How can a binder grip a surface where charged and oily side chains lie side by side? This site on TonB, from Gammaproteobacteria, mixes arginines and glutamates with leucines and other nonpolar residues across a helix, a strand and nearby loops. The binder is a nanobody, numbered sequentially along its chain, with binding loops CDR1, CDR2 and CDR3. Every structure and outcome here is computed, not measured.

Target sequence: MAQRVSPAQEPRVDRAVGRERYLARLLRLIERQKSYPGAARRRNLEGRVEVSFTISCSGAVTDLQVAGGHGMLRKSARRAVQRALPLPAPPSGVKCPTRVRYRMLFELH

Starting nanobody: QVQLVESGGGLVQTGGSLRLSCAASGRTRSINSMGWFRQAPGKEREFVSSINFLLDSTFYANSVKGRFTISRDNAKNTVYLQMNSLKAEDTAVYYCAALTRVGGLLLSPSDVDYWGQGTQVTVSS

In silico complex, binder last:
Amino acid sequence: MAQRVSPAQEPRVDRAVGRERYLARLLRLIERQKSYPGAARRRNLEGRVEVSFTISCSGAVTDLQVAGGHGMLRKSARRAVQRALPLPAPPSGVKCPTRVRYRMLFELH
Amino acid sequence: QVQLVESGGGLVQTGGSLRLSCAASGRTRSINSMGWFRQAPGKEREFVSSINFLLDSTFYANSVKGRFTISRDNAKNTVYLQMNSLKAEDTAVYYCAALTRVGGLLLSPSDVDYWGQGTQVTVSS
């Protein structure tokens, strides 16, 4: 029989990882709602769009701002966030309300 | 699709410094995180540091925090690991790694989508 296996351990990283894991989950949920606009695809428009918003202790989104990239991509990014609502609330140990900022990528494969 | 090439490894005395570089090529716009792992002889490959390009966040293993700094040069699709106050325990092959999935963090070998070939770092007393 194989030797006794120790319990799995978290990676040995900074304590702030909890907030970043929560943010990564939000990005995954928003990305699932992202669609490439047909007009942008036909024109081969690509780029990154800067998305930012405030998320409350209940998961409510306020002050959604979208900047950069082409306007068609910004509109798609805004719609993706809106379609992802409601977002999960920050878990305990994650400061809320908090400002989320990230770059959404539009790339043709 | 993505190729990673490390450089900057070598032999250095305890207390010294080295700067590792990792140049990415290919579909580099799909890369959402890059980072560094290391493997000493007889040990498992372990996380060292990473940077998430979407969140603009950096992460460090506790064993290197305060001594190592990860940084990025967007213009050259290159990440760097500045290693200061080197110790014998830092001796290892250092691997560049990339993650292309959205919504993940690059913190363990299972998170990695692409590996470099590695560069040797040897710290002698």

Each trial changes the working design, the best so far, and is compared with it.

## Trial 1

What happens when S30T in CDR1 is paired with S57N in CDR2?

Prediction: The variant ranks worse. Binder Ser57 hydrogen-bonds to Glu20 on the target helix, whereas the longer asparagine only grazes it. Thr30, like the serine before it, stays at the fringe near target Glu107. The lost hydrogen bond is the likelier cause.

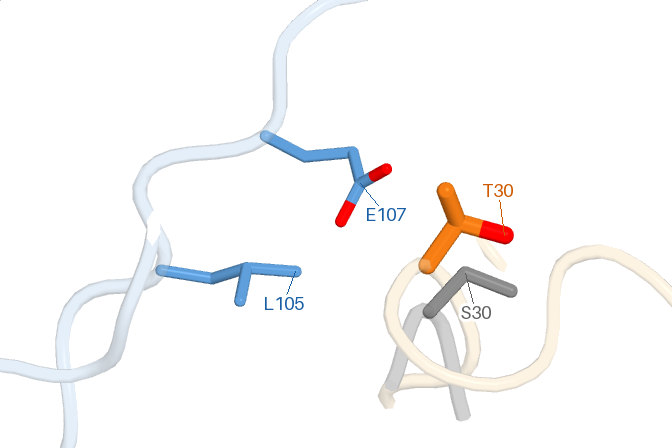
S30T beside target Leu105 and Glu107, with the old side chain gray, the new one orange and target residues blue. These views use one predicted model apiece and draw its polar contacts as dashes; the text goes by what most predictions agree on, which may be fewer bonds.

## Trial 2

How does the design fare with S57H in CDR2 and L105M in CDR3?

Prediction: It is far inferior by the score, with no reliable binding pose. Originally, binder Ser57 bonds to target Glu20, and binder Leu105 rests against target Glu20, Arg21 and Ala24. Bulkier histidine or longer methionine may crowd this part of the helix.

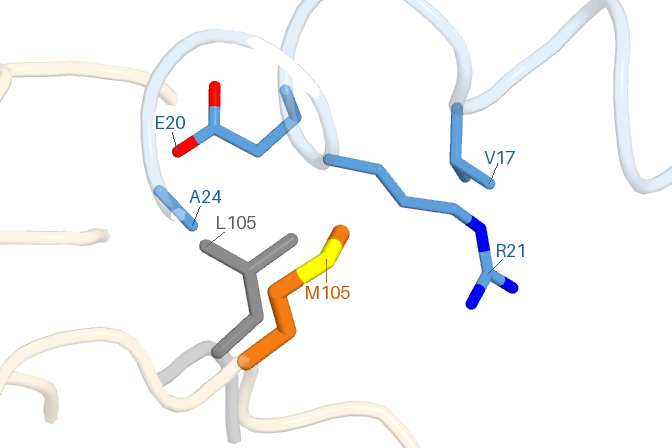
L105M with target Val17, Glu20, Arg21 and Ala24.

## Trial 3

What follows from R27S in CDR1 with L105F in CDR3?

Prediction: The pair is expected to hurt greatly, and the pose becomes uncertain. Serine shortens binder Arg27, which lies against target His109. Phenylalanine puts a rigid ring where binder Leu105 meets the helix, perhaps more than that space can hold.

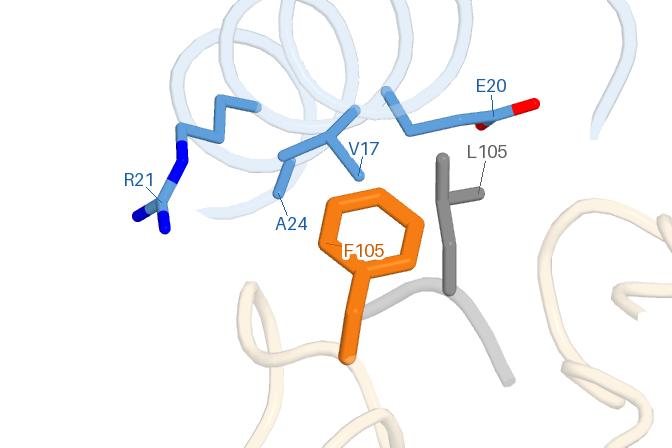
L105F with target Val17, Glu20, Arg21 and Ala24.

## Trial 4

What is the effect of L99G and L107N, both in CDR3?

Prediction: The predicted effect is strongly negative, and no dependable pose emerges. Binder Leu99 has no lasting target contact, while binder Leu107 brushes target Val13, Val17 and Arg21. Glycine may loosen the loop, and polar asparagine may suit the valines poorly.

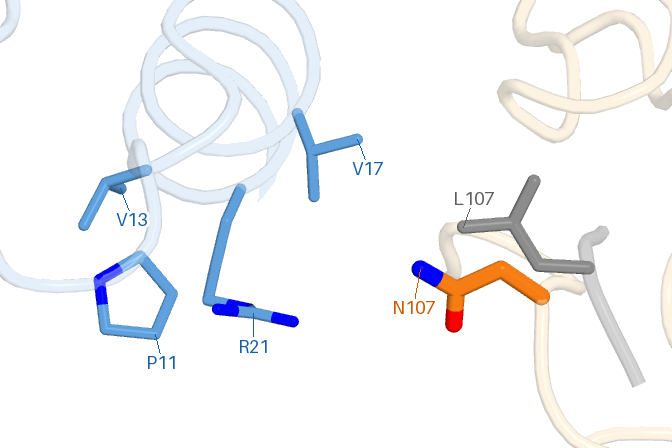
L107N with target Pro11, Val13, Val17 and Arg21.

## Trial 5

How do the neighbouring CDR2 changes L55G and D56N perform?

Prediction: They rank far worse, leaving the binder's placement unresolved. Binder Leu55 nestles against target Leu23 and Leu27, and binder Asp56 forms a salt bridge with Arg103 on the target strand. The changes remove both an oily side chain and a complementary charge, and either loss could be responsible.

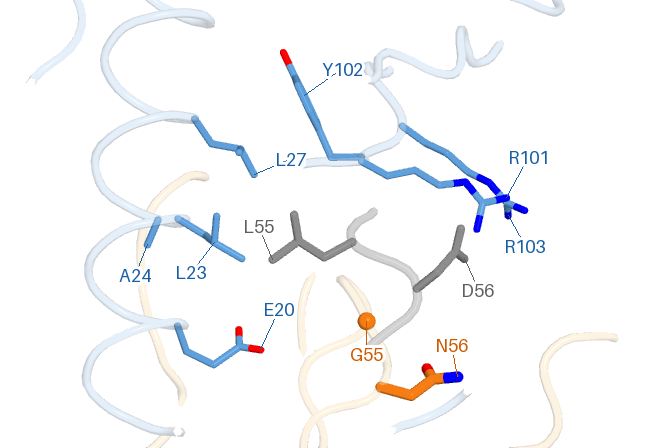
L55G and D56N among target residues including Leu23, Leu27 and Arg103.

## Trial 6

What do R27K in CDR1 and G103I in CDR3 do together?

Prediction: They are predicted to impair binding severely, with no trustworthy pose. Lysine keeps the charge of binder Arg27 but alters the group beside target His109. Binder Gly103 hydrogen-bonds through its backbone to target Arg28, and a branched side chain may obstruct so close an approach.

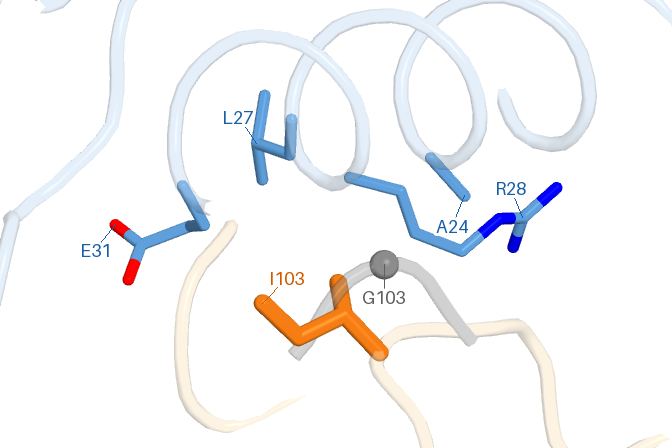
G103I with target Ala24, Leu27, Arg28 and Glu31.

## Trial 7

How does the design respond to V102I and L105A in CDR3?

Prediction: The variant is superior by the score and becomes the working design. Binder Val102 packs against target Glu31, while isoleucine also reaches target Leu27 and Arg28. Binder Ala105 gives up target Ala24 but keeps Glu20 and Arg21.

Elsewhere, binder Asn52 gains a hydrogen bond to target Glu20, binder Phe59 reaches target Ala16, and binder Leu107 settles against target Val17. Framework contacts with target Val13 and Asp14 disappear, as does the backbone bond from binder Gly103. The smaller alanine may let the binder reseat along the helix, though neither change can be credited alone.

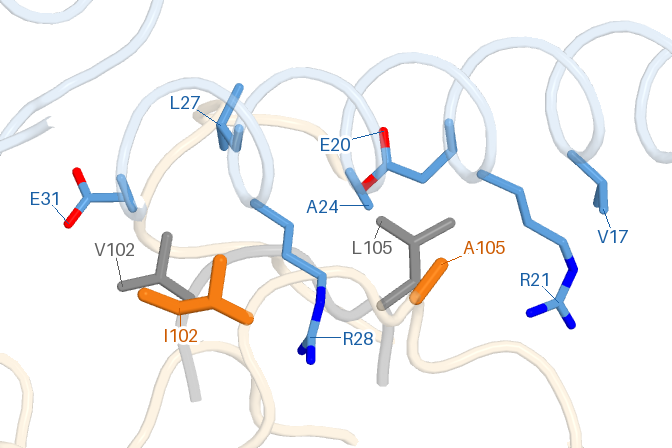
L105A and V102I with target residues including Glu20, Arg21, Leu27, Arg28 and Glu31.

## Trial 8

What comes of F53L in CDR2 with G103Y in CDR3?

Prediction: The result ranks much worse and has no settled pose. Binder Phe53 bonds to target Arg103 through its backbone, which leucine could also do, although the ring may help shape the loop. Binder Gly103 now skims target Ala24, Arg25 and Arg28, where tyrosine may be too large.

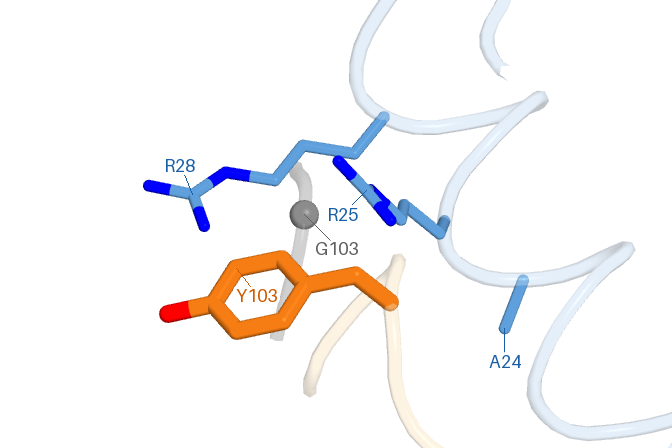
G103Y with target Ala24, Arg25 and Arg28.

## Trial 9

What happens with D56N in CDR2 and L107K in CDR3?

Prediction: These changes are expected to hurt badly, and no convincing complex forms. Asparagine again removes the charge that pairs with target Arg103. Binder Leu107 packs against target Val17, Glu20 and Arg21, so lysine would bring a positive charge near both an oily side chain and an arginine.

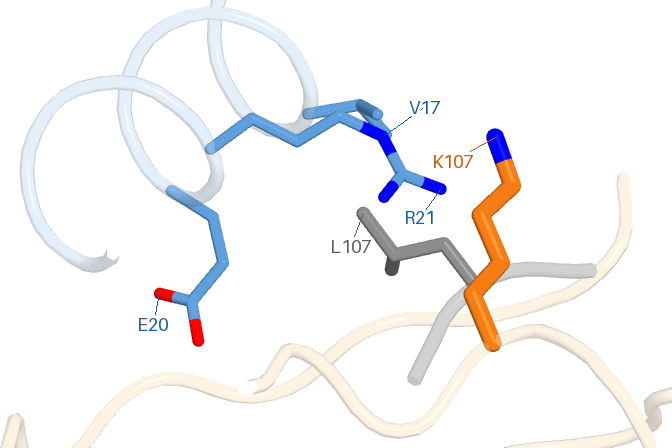
L107K with target Val17, Glu20 and Arg21.

## Trial 10

How do G104L and L107F in CDR3 fare?

Prediction: They are predicted to improve binding, and both join the working design. Binder Phe107 covers the same target residues as leucine: Val17, Glu20 and Arg21. Its broad ring may fit the valine and the charged residues' carbon stems more fully. Binder Leu104, like glycine, only grazes target Ala24, and binder Leu54 loses touch with target Leu105, so the contacts do not clearly explain the gain.

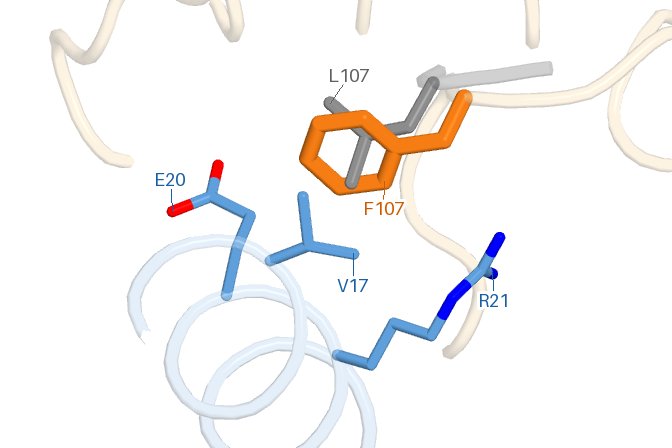
L107F with target Val17, Glu20 and Arg21.

## Trial 11

What is the outcome of G103W and L104Y in CDR3?

Prediction: The variant is greatly inferior by the score. Binder Trp103 packs against target Arg28, which glycine merely brushes, and Tyr104 remains marginal at target Ala24. However, binder Ile102 loses target Arg28, and binder Asp111 loses a salt bridge with target Arg21. The added bulk may displace the loop, consistent with the earlier isoleucine and tyrosine variants at binder position 103.

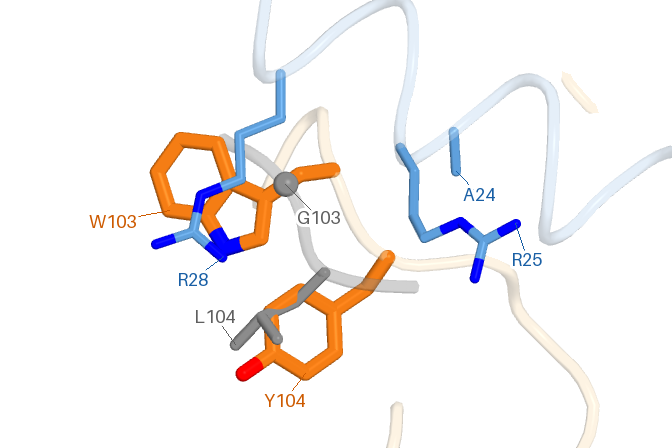
G103W and L104Y with target Ala24, Arg25 and Arg28.

## Trial 12

How does the design take R29Y in CDR1 and L55Y in CDR2?

Prediction: The predicted effect is heavily negative. Binder Arg29 forms salt bridges with target loop residues Glu46 and Glu107, while tyrosine keeps only the packing against Glu107. Binder Tyr55 retains target Leu23 and Leu27 and adds target Glu20 and Tyr102, but binder Ile102 slips off target Glu31. The extra packing may be a poor trade for the lost charge pairing.

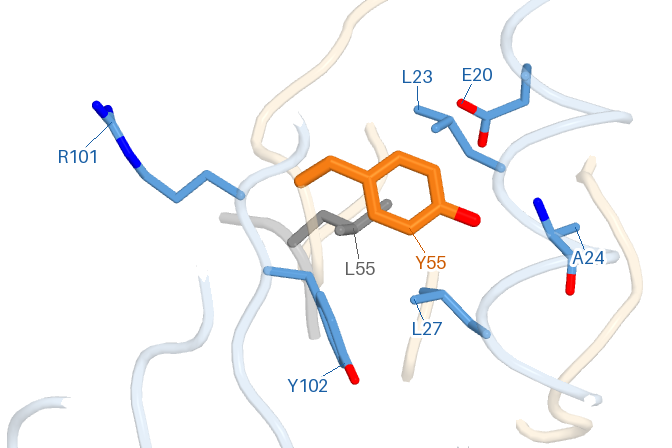
L55Y among target residues including Glu20, Leu23, Leu27 and Tyr102.

## Trial 13

What results from N52F and L55I in CDR2?

Prediction: The pair ranks far worse, without a credible pose. Phenylalanine cannot supply the side-chain hydrogen bond that binder Asn52 makes to target Glu20. Isoleucine is as oily as binder Leu55 but branches nearer the backbone, which may spoil the fit against target Leu23 and Leu27.

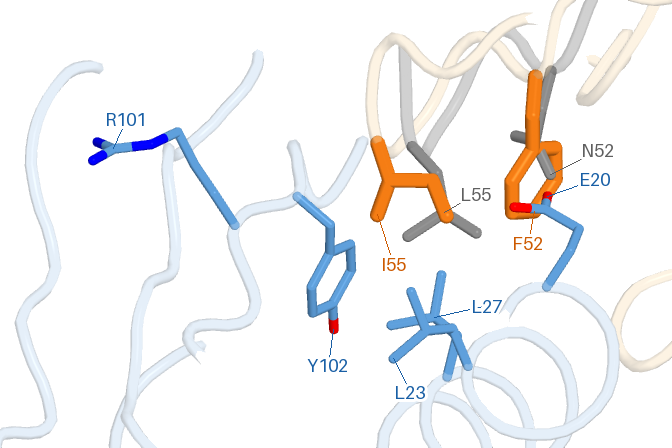
L55I and N52F with target residues including Glu20, Leu23 and Leu27.

## Trial 14

What about L54N in CDR2 combined with A105I in CDR3?

Prediction: This combination is predicted to impair binding sharply. Binder Asn54 keeps the backbone bond with target Arg103 but loses leucine's packing against target Leu27. Binder Ile105 still meets target Glu20 and Arg21, yet lacks alanine's backbone bond to Arg21. Binder Phe107 also loses both of those residues, and binder Asp111 loses its salt bridge, suggesting that isoleucine props CDR3 away from the helix.

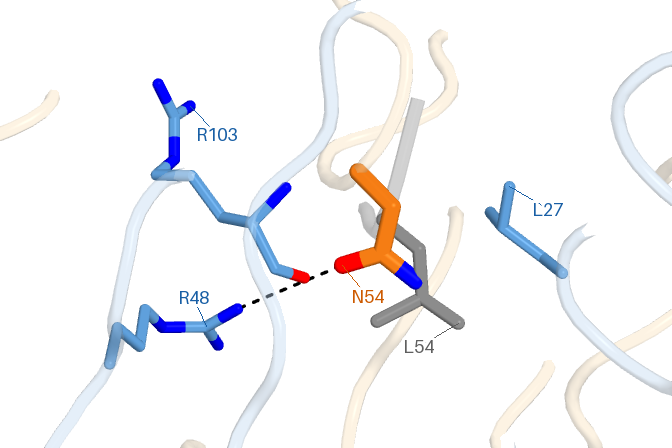
L54N with target Leu27, Arg48 and Arg103.

## Trial 15

How do N52S in CDR2 and I102L in CDR3 perform?

Prediction: They are expected to hurt considerably. The shorter Ser52 loses asparagine's hydrogen bond to target Glu20. Binder Leu102 keeps target Arg28 and Glu31 but misses target Leu27. Binder Leu54 and Ser57 also lose their bonds to target Arg103 and Glu20, respectively, so these modest changes in length and branching appear to unsettle CDR2.

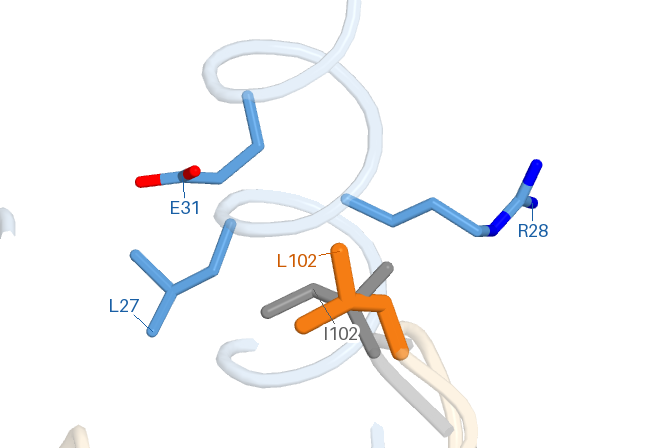
I102L with target Leu27, Arg28 and Glu31.

## Trial 16

What is the effect of S33A in CDR1 and S108D in CDR3?

Prediction: The variant ranks better, and both changes are carried forward. Binder Ser108 only brushes target Arg21, whereas aspartate forms a salt bridge with it. Binder position 33 has no persistent target contact either way, and binder Leu54 regains target Leu105. The new charge pair is the likeliest explanation, though it is not tested alone.

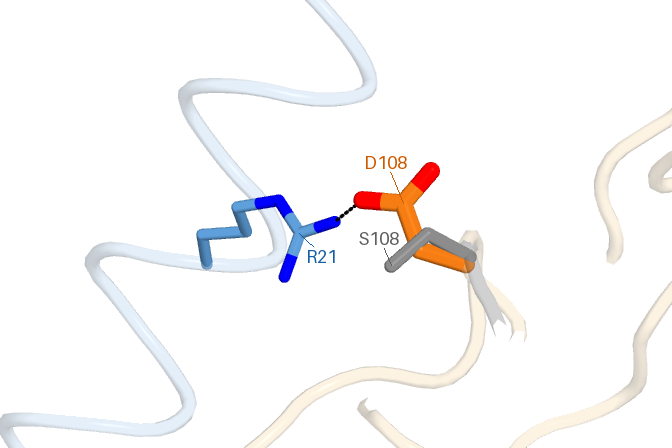
S108D with target Arg21.

## Trial 17

What follows from F107Y and D108L in CDR3?

Prediction: The result is far inferior by the score. Binder Tyr107 keeps target Val17 but loses Glu20 and Arg21. Uncharged Leu108 gives up the salt bridge to target Arg21, and binder Asp111 loses its bridge too. The missing charge, the added hydroxyl or both may loosen this end of the loop.

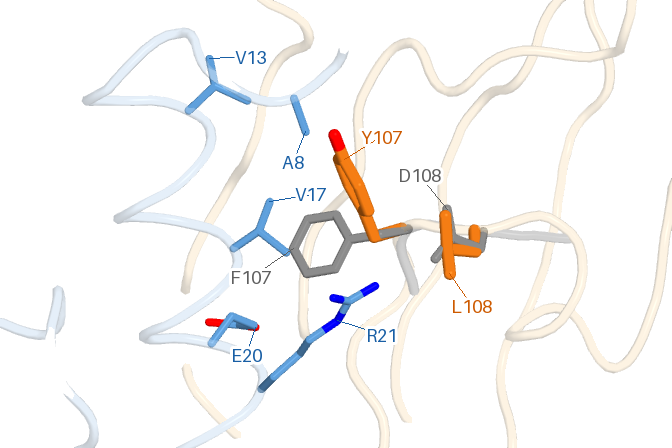
F107Y and D108L with target residues including Val17, Glu20 and Arg21.

## What this target wants

The best design comes from trial 16 and carries S33A, V102I, G104L, L105A, L107F and S108D. It ranks far better than the start, and its interface is predicted with confidence.

Final nanobody: QVQLVESGGGLVQTGGSLRLSCAASGRTRSINAMGWFRQAPGKEREFVSSINFLLDSTFYANSVKGRFTISRDNAKNTVYLQMNSLKAEDTAVYYCAALTRIGLALFDPSDVDYWGQGTQVTVSS

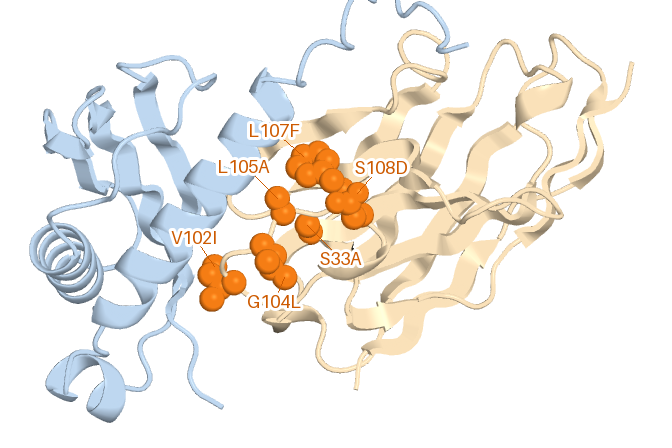
The final complex, with the target pale blue, the binder pale orange and side chains that differ from the start as orange spheres.

The predictions favor well-fitted nonpolar side chains along the target helix. Binder Leu54, Leu55 and Ile102 gather around target Leu27, while binder Phe59 and Phe107 cover target Val17 and the stem of Glu20. Small residues are favored where CDR3 passes close to the helix, with glycine at binder position 103 and alanine at 105.

Around this packing, the predictions favor matched polar partners: binder Arg29 for target Glu46 and Glu107, binder Asp56 for target Arg103, and binder Asp108 and Asp111 for target Arg21. Binder Ser57 hydrogen-bonds to target Glu20, and the backbone of binder Leu54 bonds to the target strand. Asn52 is also favored in the binder, although its bond to target Glu20 is not among the final design's main contacts.

Because the changes come in pairs, each individual preference remains an inference. Taken together, the predictions argue against bulk at binder positions 103 and 105, polar groups at 107, reshaping the side chains at 55 and 57, and removing the charges at 29, 56 and 108.